# Tuning a helical minibinder against a Bradyrhizobium DUF1521 protein

The target is a DUF1521 domain-containing protein from Bradyrhizobium, possibly just one domain of it.

Target sequence: MWSHEVKDGKATINLGDKYTITADEKDGTWTVRNNQTGHVSRIHGDPHVDANGDGKDDFDFKKGMTFQLDDGTKITVDTVDYGKGKTISSKLTITNGDNAMVVEGLGDDKDGKNNLKVTQSNAGRTLDQLTSDGAQTIHETNQGWVDNSGRKVTQSVLINHNENPDAPPDFKTMMREAMFRRIFGRDAQPA

Starting minibinder: SERMRLLNKYFKEAIRQFDENVPFLAKQFGGKSPEEFKKRIYKIFDEIYEELKKEIEERERRE

In silico complex, binder last:
């Protein structure tokens, strides 16, 4: 069961027992903890990623992208301008099946107010279908984050990925295919 | 036909689930009014419906 708590510009989000996500609007900071392994990735600032939890930033991103967890959960981060050529994490769209959590107001730390807001919904499948994955998807493994080819993510790997290859299938394609299978094929069971 | 019955059933359900979640979904895609967002998604539903209807009719004509 997914749950969340928001207090004083900070959020804790439990994705069942396996993952805990934290968000802090200060410096656009968010973390992903795999509770089974103890592994923590920390994203902060312009966005810098400490991918191994060792206190050293391993790579940066500028445009929105997706962090896919080992259980199929997608965390799509959007970024906004933060001045001086920087961007900052602004929104997390987190989905797995029907579950959805949306974190807004991340990185909105210049007005002295608590802007962080978390919204939970059962529309996760539709939200996922409508959400662009951004410039790149990287995948959680026991050895850290890897790209679609299984390469360990480094700054040079992210630079070499083109942000505009073929995008994931759009909503029309995904919905049409799902309907086609229900009409012309035999599905095992409705959800 | 049975396939047309299923098409109508599944589209009615998909549209209902979308309608129930429009405020949430429209908010997530900011910069667009909820009404413009709805119109865009409904147009996509209409396109899918017509495409699948044609597919059903073609297959039933072949028998």

The binder's two helices cover a site in two parts. Target strand residues Lys91, Val102 and Glu104 adjoin a short helix bearing Thr126, Leu127 and Leu130. Another target helix presents greasy side chains (Phe171, Met175, Met179, Phe180, Ile183, Phe184) among basic ones (Lys172, Arg176, Arg182). Below, residues numbered up to 63 are the binder's, and higher numbers are the target's.

All structures and binding effects here are a model's predictions, not measurements. Each mutant is compared with the parent sequence, the best design so far.

## 1. I41E + E51I + E55Q

When I41E + E51I + E55Q is applied, the predicted grip on the target weakens. In the parent, Ile41 touches target Phe171, Glu51 forms salt bridges with Lys172 and Arg176, and Glu55 lies against Phe180 and Phe184. The mutant cannot be placed reliably. Putting charge beside an aromatic ring and removing it beside basic residues could both hurt.

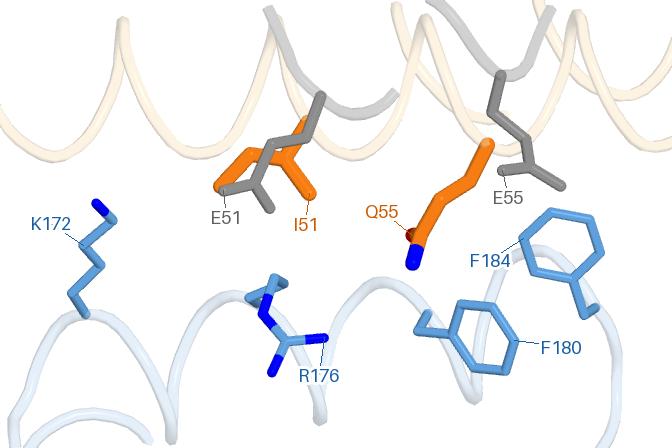
E55Q and E51I near target Lys172, Arg176, Phe180 and Phe184, with old side chains gray, new ones orange and target residues blue. Each close-up shows one of several predicted models, with close polar atoms joined by dashes; the discussion ignores those that don't recur across predictions.

## 2. R3Y + L7Y

Predicted binding with R3Y + L7Y worsens. Both original helix 1 residues rest on target Ile183, and Arg3 also reaches Phe184. The tyrosines may be too bulky here, but the mutant's pose is too uncertain to tell.

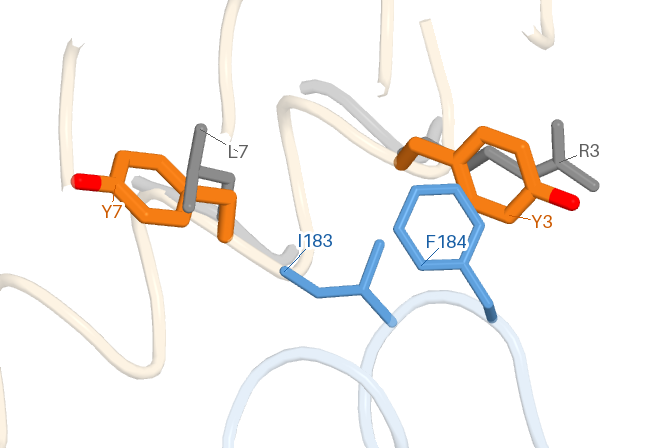
R3Y and L7Y, laid onto the parent's pose, beside target Ile183 and Phe184.

## 3. F11I + Q17E

With F11I + Q17E in place, the target is predicted to be engaged better than by the parent. Ile11 keeps the contact Phe11 made with target Met179. Gln17 had no lasting partner, whereas Glu17 hydrogen-bonds to Thr126, despite the like charge of nearby Asp98. Binder Leu6 and Leu25 also gain contacts with Ile183 and Leu130, respectively. The hydrogen bond plausibly helps, though neither substitution is tested alone. Both are carried forward.

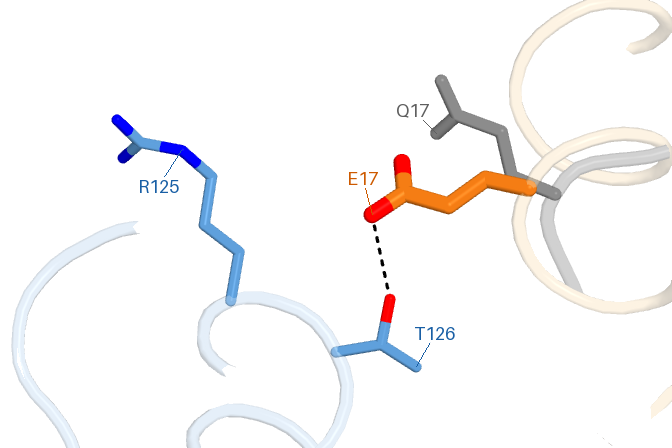
Q17E beside target Arg125 and Thr126.

## 4. F24W + Q28N + E55L

After F24W + Q28N + E55L, the computed affinity is lower. Phe24 had nestled among target Val102, Thr119, Ser121, Ala123 and Leu127. Gln28 had hydrogen-bonded to Lys91, and Glu55 to the backbone of Ala191. No dependable pose emerges. Tryptophan may crowd its niche, asparagine may fall short, and leucine's side chain cannot hydrogen-bond.

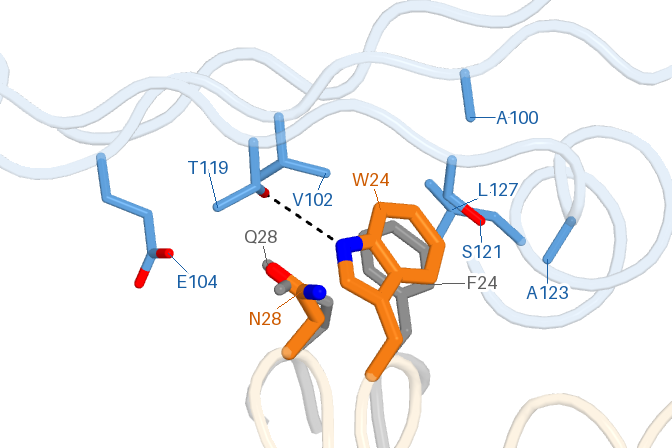
F24W and Q28N among target residues including Val102, Glu104, Thr119 and Leu127.

## 5. N21S + I48W

N21S + I48W likely makes a much looser binder than the parent, by prediction. Asn21 had touched target Ala123, while Ile48 on helix 2 fitted against Lys172, Met175 and Arg176. The model finds no convincing arrangement. A large ring wedged between helices is a reasonable suspect, though serine may contribute.

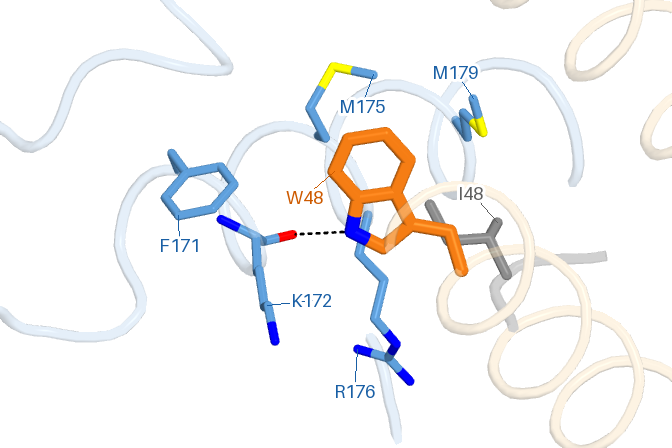
I48W facing target Phe171, Lys172, Met175, Arg176 and Met179.

## 6. I56V

For the I56V mutant, predicted binding persists about unchanged. Valine, one carbon smaller, keeps target Phe184 but lets go of Ile183, suggesting that this contact near the end of helix 2 is dispensable. The parent retains Ile56.

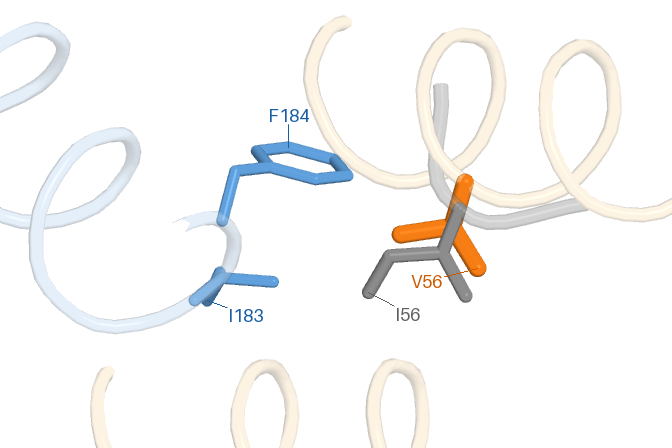
I56V beside target Ile183 and Phe184.

## 7. E2Q + R3Q + I48V

When E2Q + R3Q + I48V is applied, modelled contact with the target strengthens greatly. Position 2 stays off the interface, and Gln3 lies on target Ile183 and Phe184 as Arg3 did. Val48 keeps Arg176 but loses Lys172 and Met175, and some packing disappears elsewhere too. These contacts do not explain the gain. A neutral residue near the basic target helix, or less bulk at 48, might help. All three substitutions enter the parent sequence.

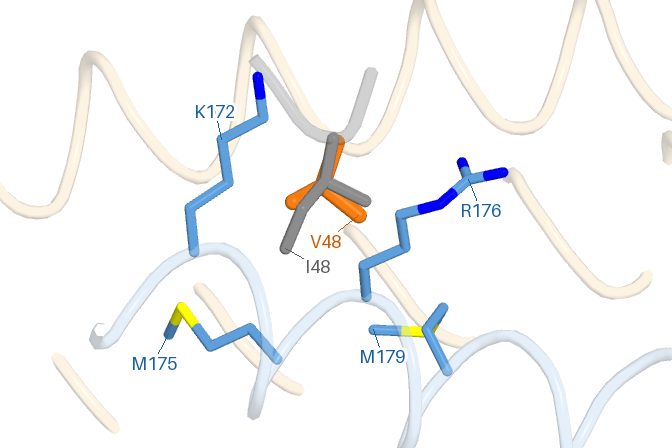
I48V facing target Lys172, Met175, Arg176 and Met179.

## 8. F45I

Predicted binding with F45I worsens. Isoleucine touches target Met175 just as phenylalanine did. Elsewhere, binder Lys27 gains a salt bridge with Glu104, while Glu17 loses its hydrogen bond to Thr126. The ring may support the binder's overall seating in a way that isoleucine cannot.

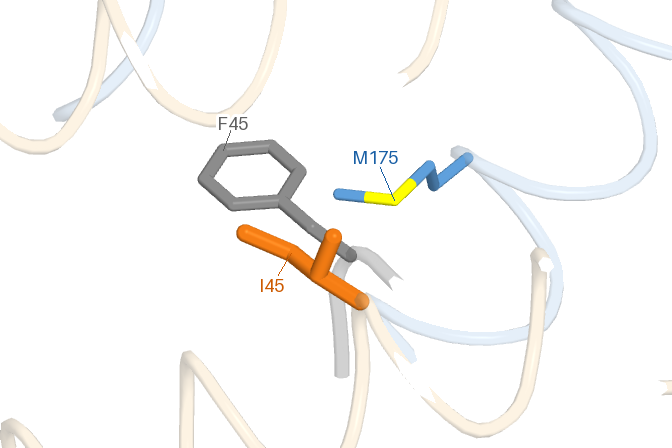
F45I beside target Met175.

## 9. L6F + Y10W + V48D

With L6F + Y10W + V48D in place, the target is expected to be engaged far worse than by the parent. Leu6 had met target Ile183, Tyr10 had spanned Met179, Arg182 and Ile183, and Val48 had touched Arg176. The mutant's placement is unresolved. Larger rings may crowd helix 1, and aspartate, a poor helix former, may be costly to bury even near arginine.

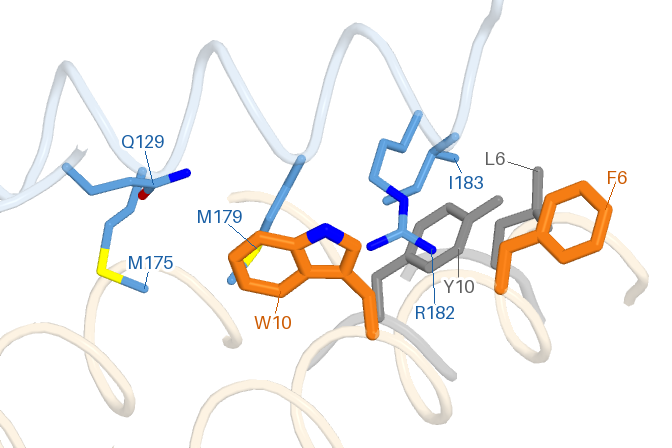
Y10W and L6F near target Gln129, Met175, Met179, Arg182 and Ile183.

## 10. Q28E

After Q28E, the predicted affinity is far lower. Gln28 had hydrogen-bonded to target Lys91 and leaned on Val102 and Leu127. Glu28 finds no stable partner, and binder Phe24 and Leu25 lose packing too. A salt bridge to Lys91 might seem attractive, but this partly greasy spot near Glu104 apparently prefers a neutral amide.

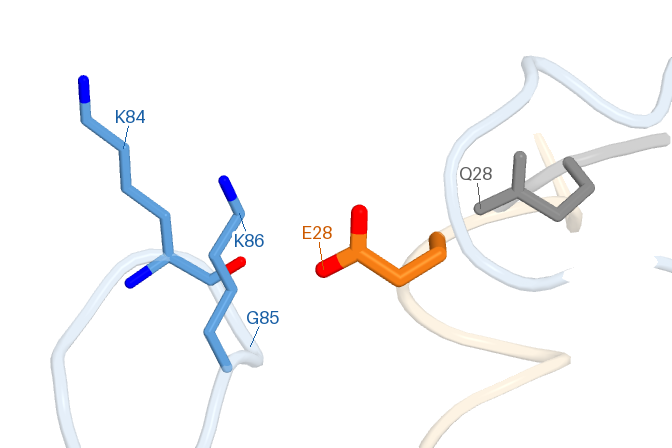
Q28E, with the old binder laid onto the new pose, near target Lys84, Gly85 and Lys86.

## 11. F29H

F29H likely leaves the binder neither tighter nor looser in the model. Histidine keeps target Leu130 and Thr131, gives up Leu127 and Phe171, and adds a hydrogen bond to Thr131. That bond, with small gains elsewhere, may offset the lost packing. Phe29 stays in the parent.

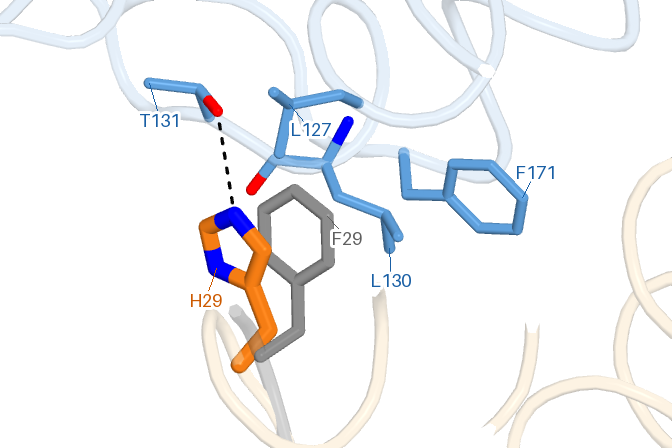
F29H among target Leu127, Leu130, Thr131 and Phe171.

## 12. L7T + L52M

For the L7T + L52M mutant, predicted binding deteriorates. Thr7 touches target Met179 instead of Ile183, which binder Leu6 also releases. Met52 keeps Met179 and Phe180 but trades Arg176 for Ile183 and Phe184. Its wider reach may not repay the loss of leucine packing on helix 1.

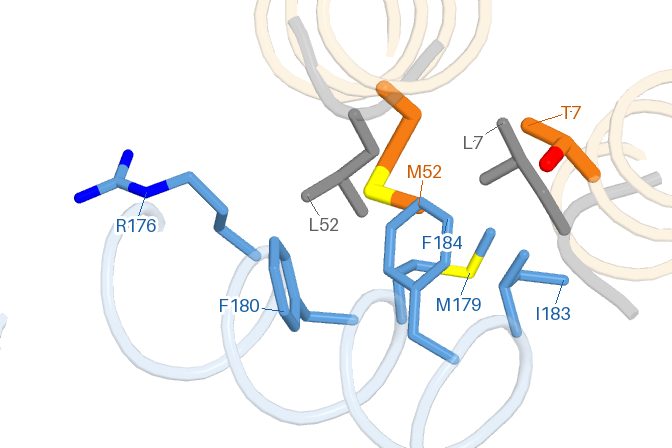
L52M and L7T near target Arg176, Met179, Phe180, Ile183 and Phe184.

## 13. Q3R + A26S

When Q3R + A26S is applied, the modelled interaction weakens sharply. Arg3 touches target Ile183 and Phe184 like Gln3, and position 26 remains out of contact. Binder Ile56 regains Ile183 while Glu55 loses Phe184, hardly explaining so large a drop. The result fits a preference for neutral Gln3, as mutant 7 suggested, but serine could also destabilize helix 1.

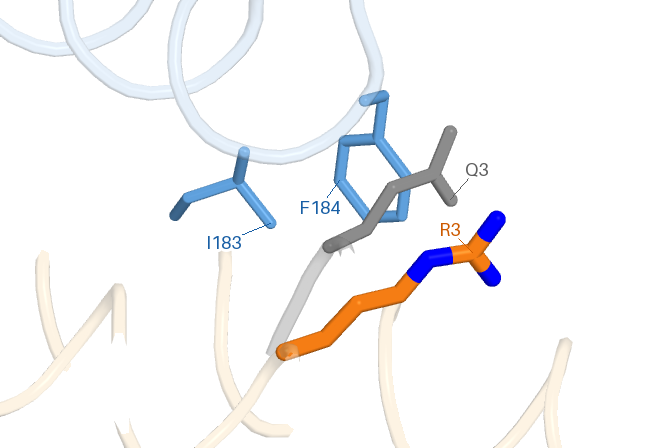
Q3R beside target Ile183 and Phe184.

## 14. L7G + E13I

Predicted binding with L7G + E13I worsens greatly. Glycine removes the side chain that met target Ile183 and tends to loosen helices. Isoleucine cannot replace Glu13's salt bridge with Arg182. With no trustworthy pose, either loss could be responsible.

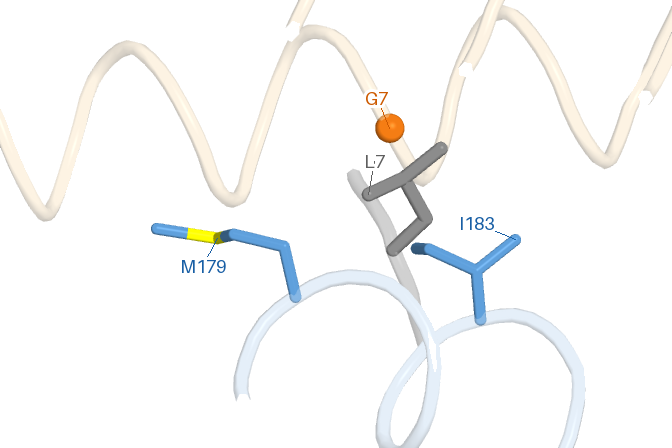
L7G near target Met179 and Ile183.

## 15. F24V + E51D

With F24V + E51D in place, the target is predicted to be held far less well than by the parent. Valine probably underfills Phe24's niche between target Val102 and Leu127. Aspartate keeps Glu51's charge but may not reach Lys172 and Arg176. Both ideas are tentative, since the pose is uncertain.

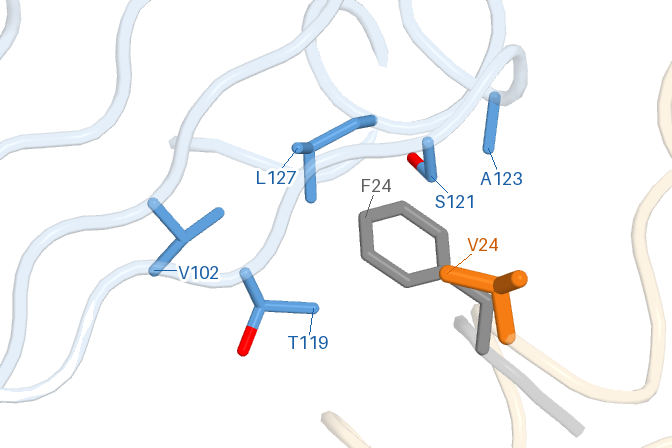
F24V facing target Val102, Thr119, Ser121, Ala123 and Leu127.

## 16. I44V

After I44V, the computed affinity is higher. Valine retains isoleucine's contacts with target Phe171, Lys172 and Met175. Binder Phe37 now reaches Phe171, Lys27 pairs with Glu104, and Gln28 adds a backbone hydrogen bond with Lys91, although Glu47 loses its salt bridge to Lys172. The smaller side chain may let the binder settle more snugly. I44V is kept.

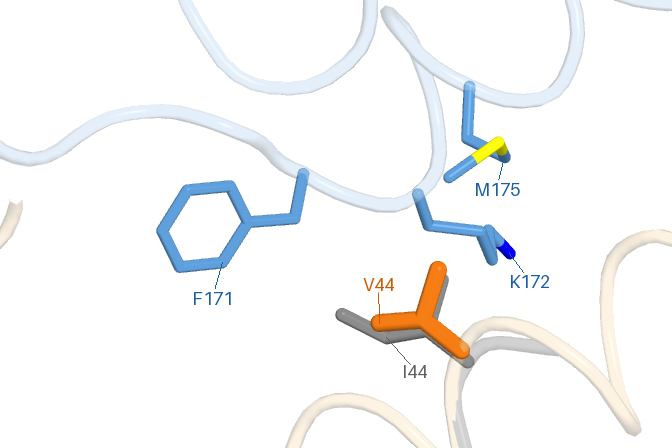
I44V against target Phe171, Lys172 and Met175.

## What this target wants

The best design is mutant 16, carrying E2Q + R3Q + F11I + Q17E + I44V + I48V. It has a confidently modelled interface and is predicted to bind far better than the start.

Final sequence: SQQMRLLNKYIKEAIREFDENVPFLAKQFGGKSPEEFKKRIYKVFDEVYEELKKEIEERERRE

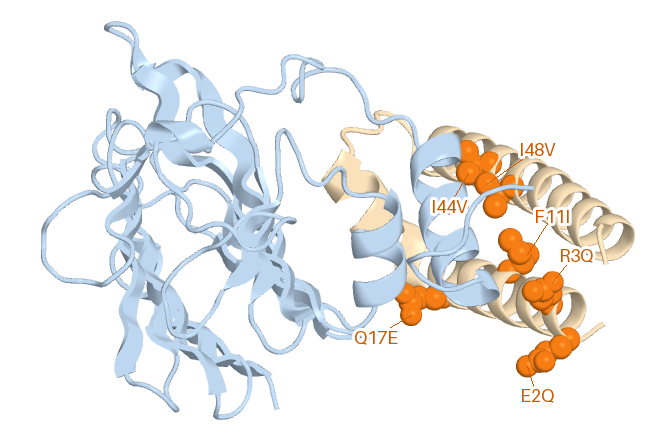
The final complex, with the target pale blue, the binder pale orange and side chains that differ from the start as orange spheres.

Along the target's greasy helix, the predictions favor closely fitted nonpolar groups: valines at binder positions 44 and 48, Phe45 against Met175, Leu52 against Met179 and Phe180, and Leu6, Leu7 and Tyr10 around Ile183. Glu13 and Glu51 complement its basic residues, and neutral Gln3 appears preferable to arginine.

In the other part of the site, they favor Phe24 in its niche, Gln28 at target Lys91, and Glu17 hydrogen-bonding to Thr126. Histidine at 29 and valine at 56 are tolerated.

The clearest things to avoid are a negative charge at 28 and isoleucine in place of Phe45, each tested alone. Combined mutants also argue, less directly, against resizing Phe24, replacing Leu7, shortening or neutralizing Glu51, and putting bulk or charge at 48.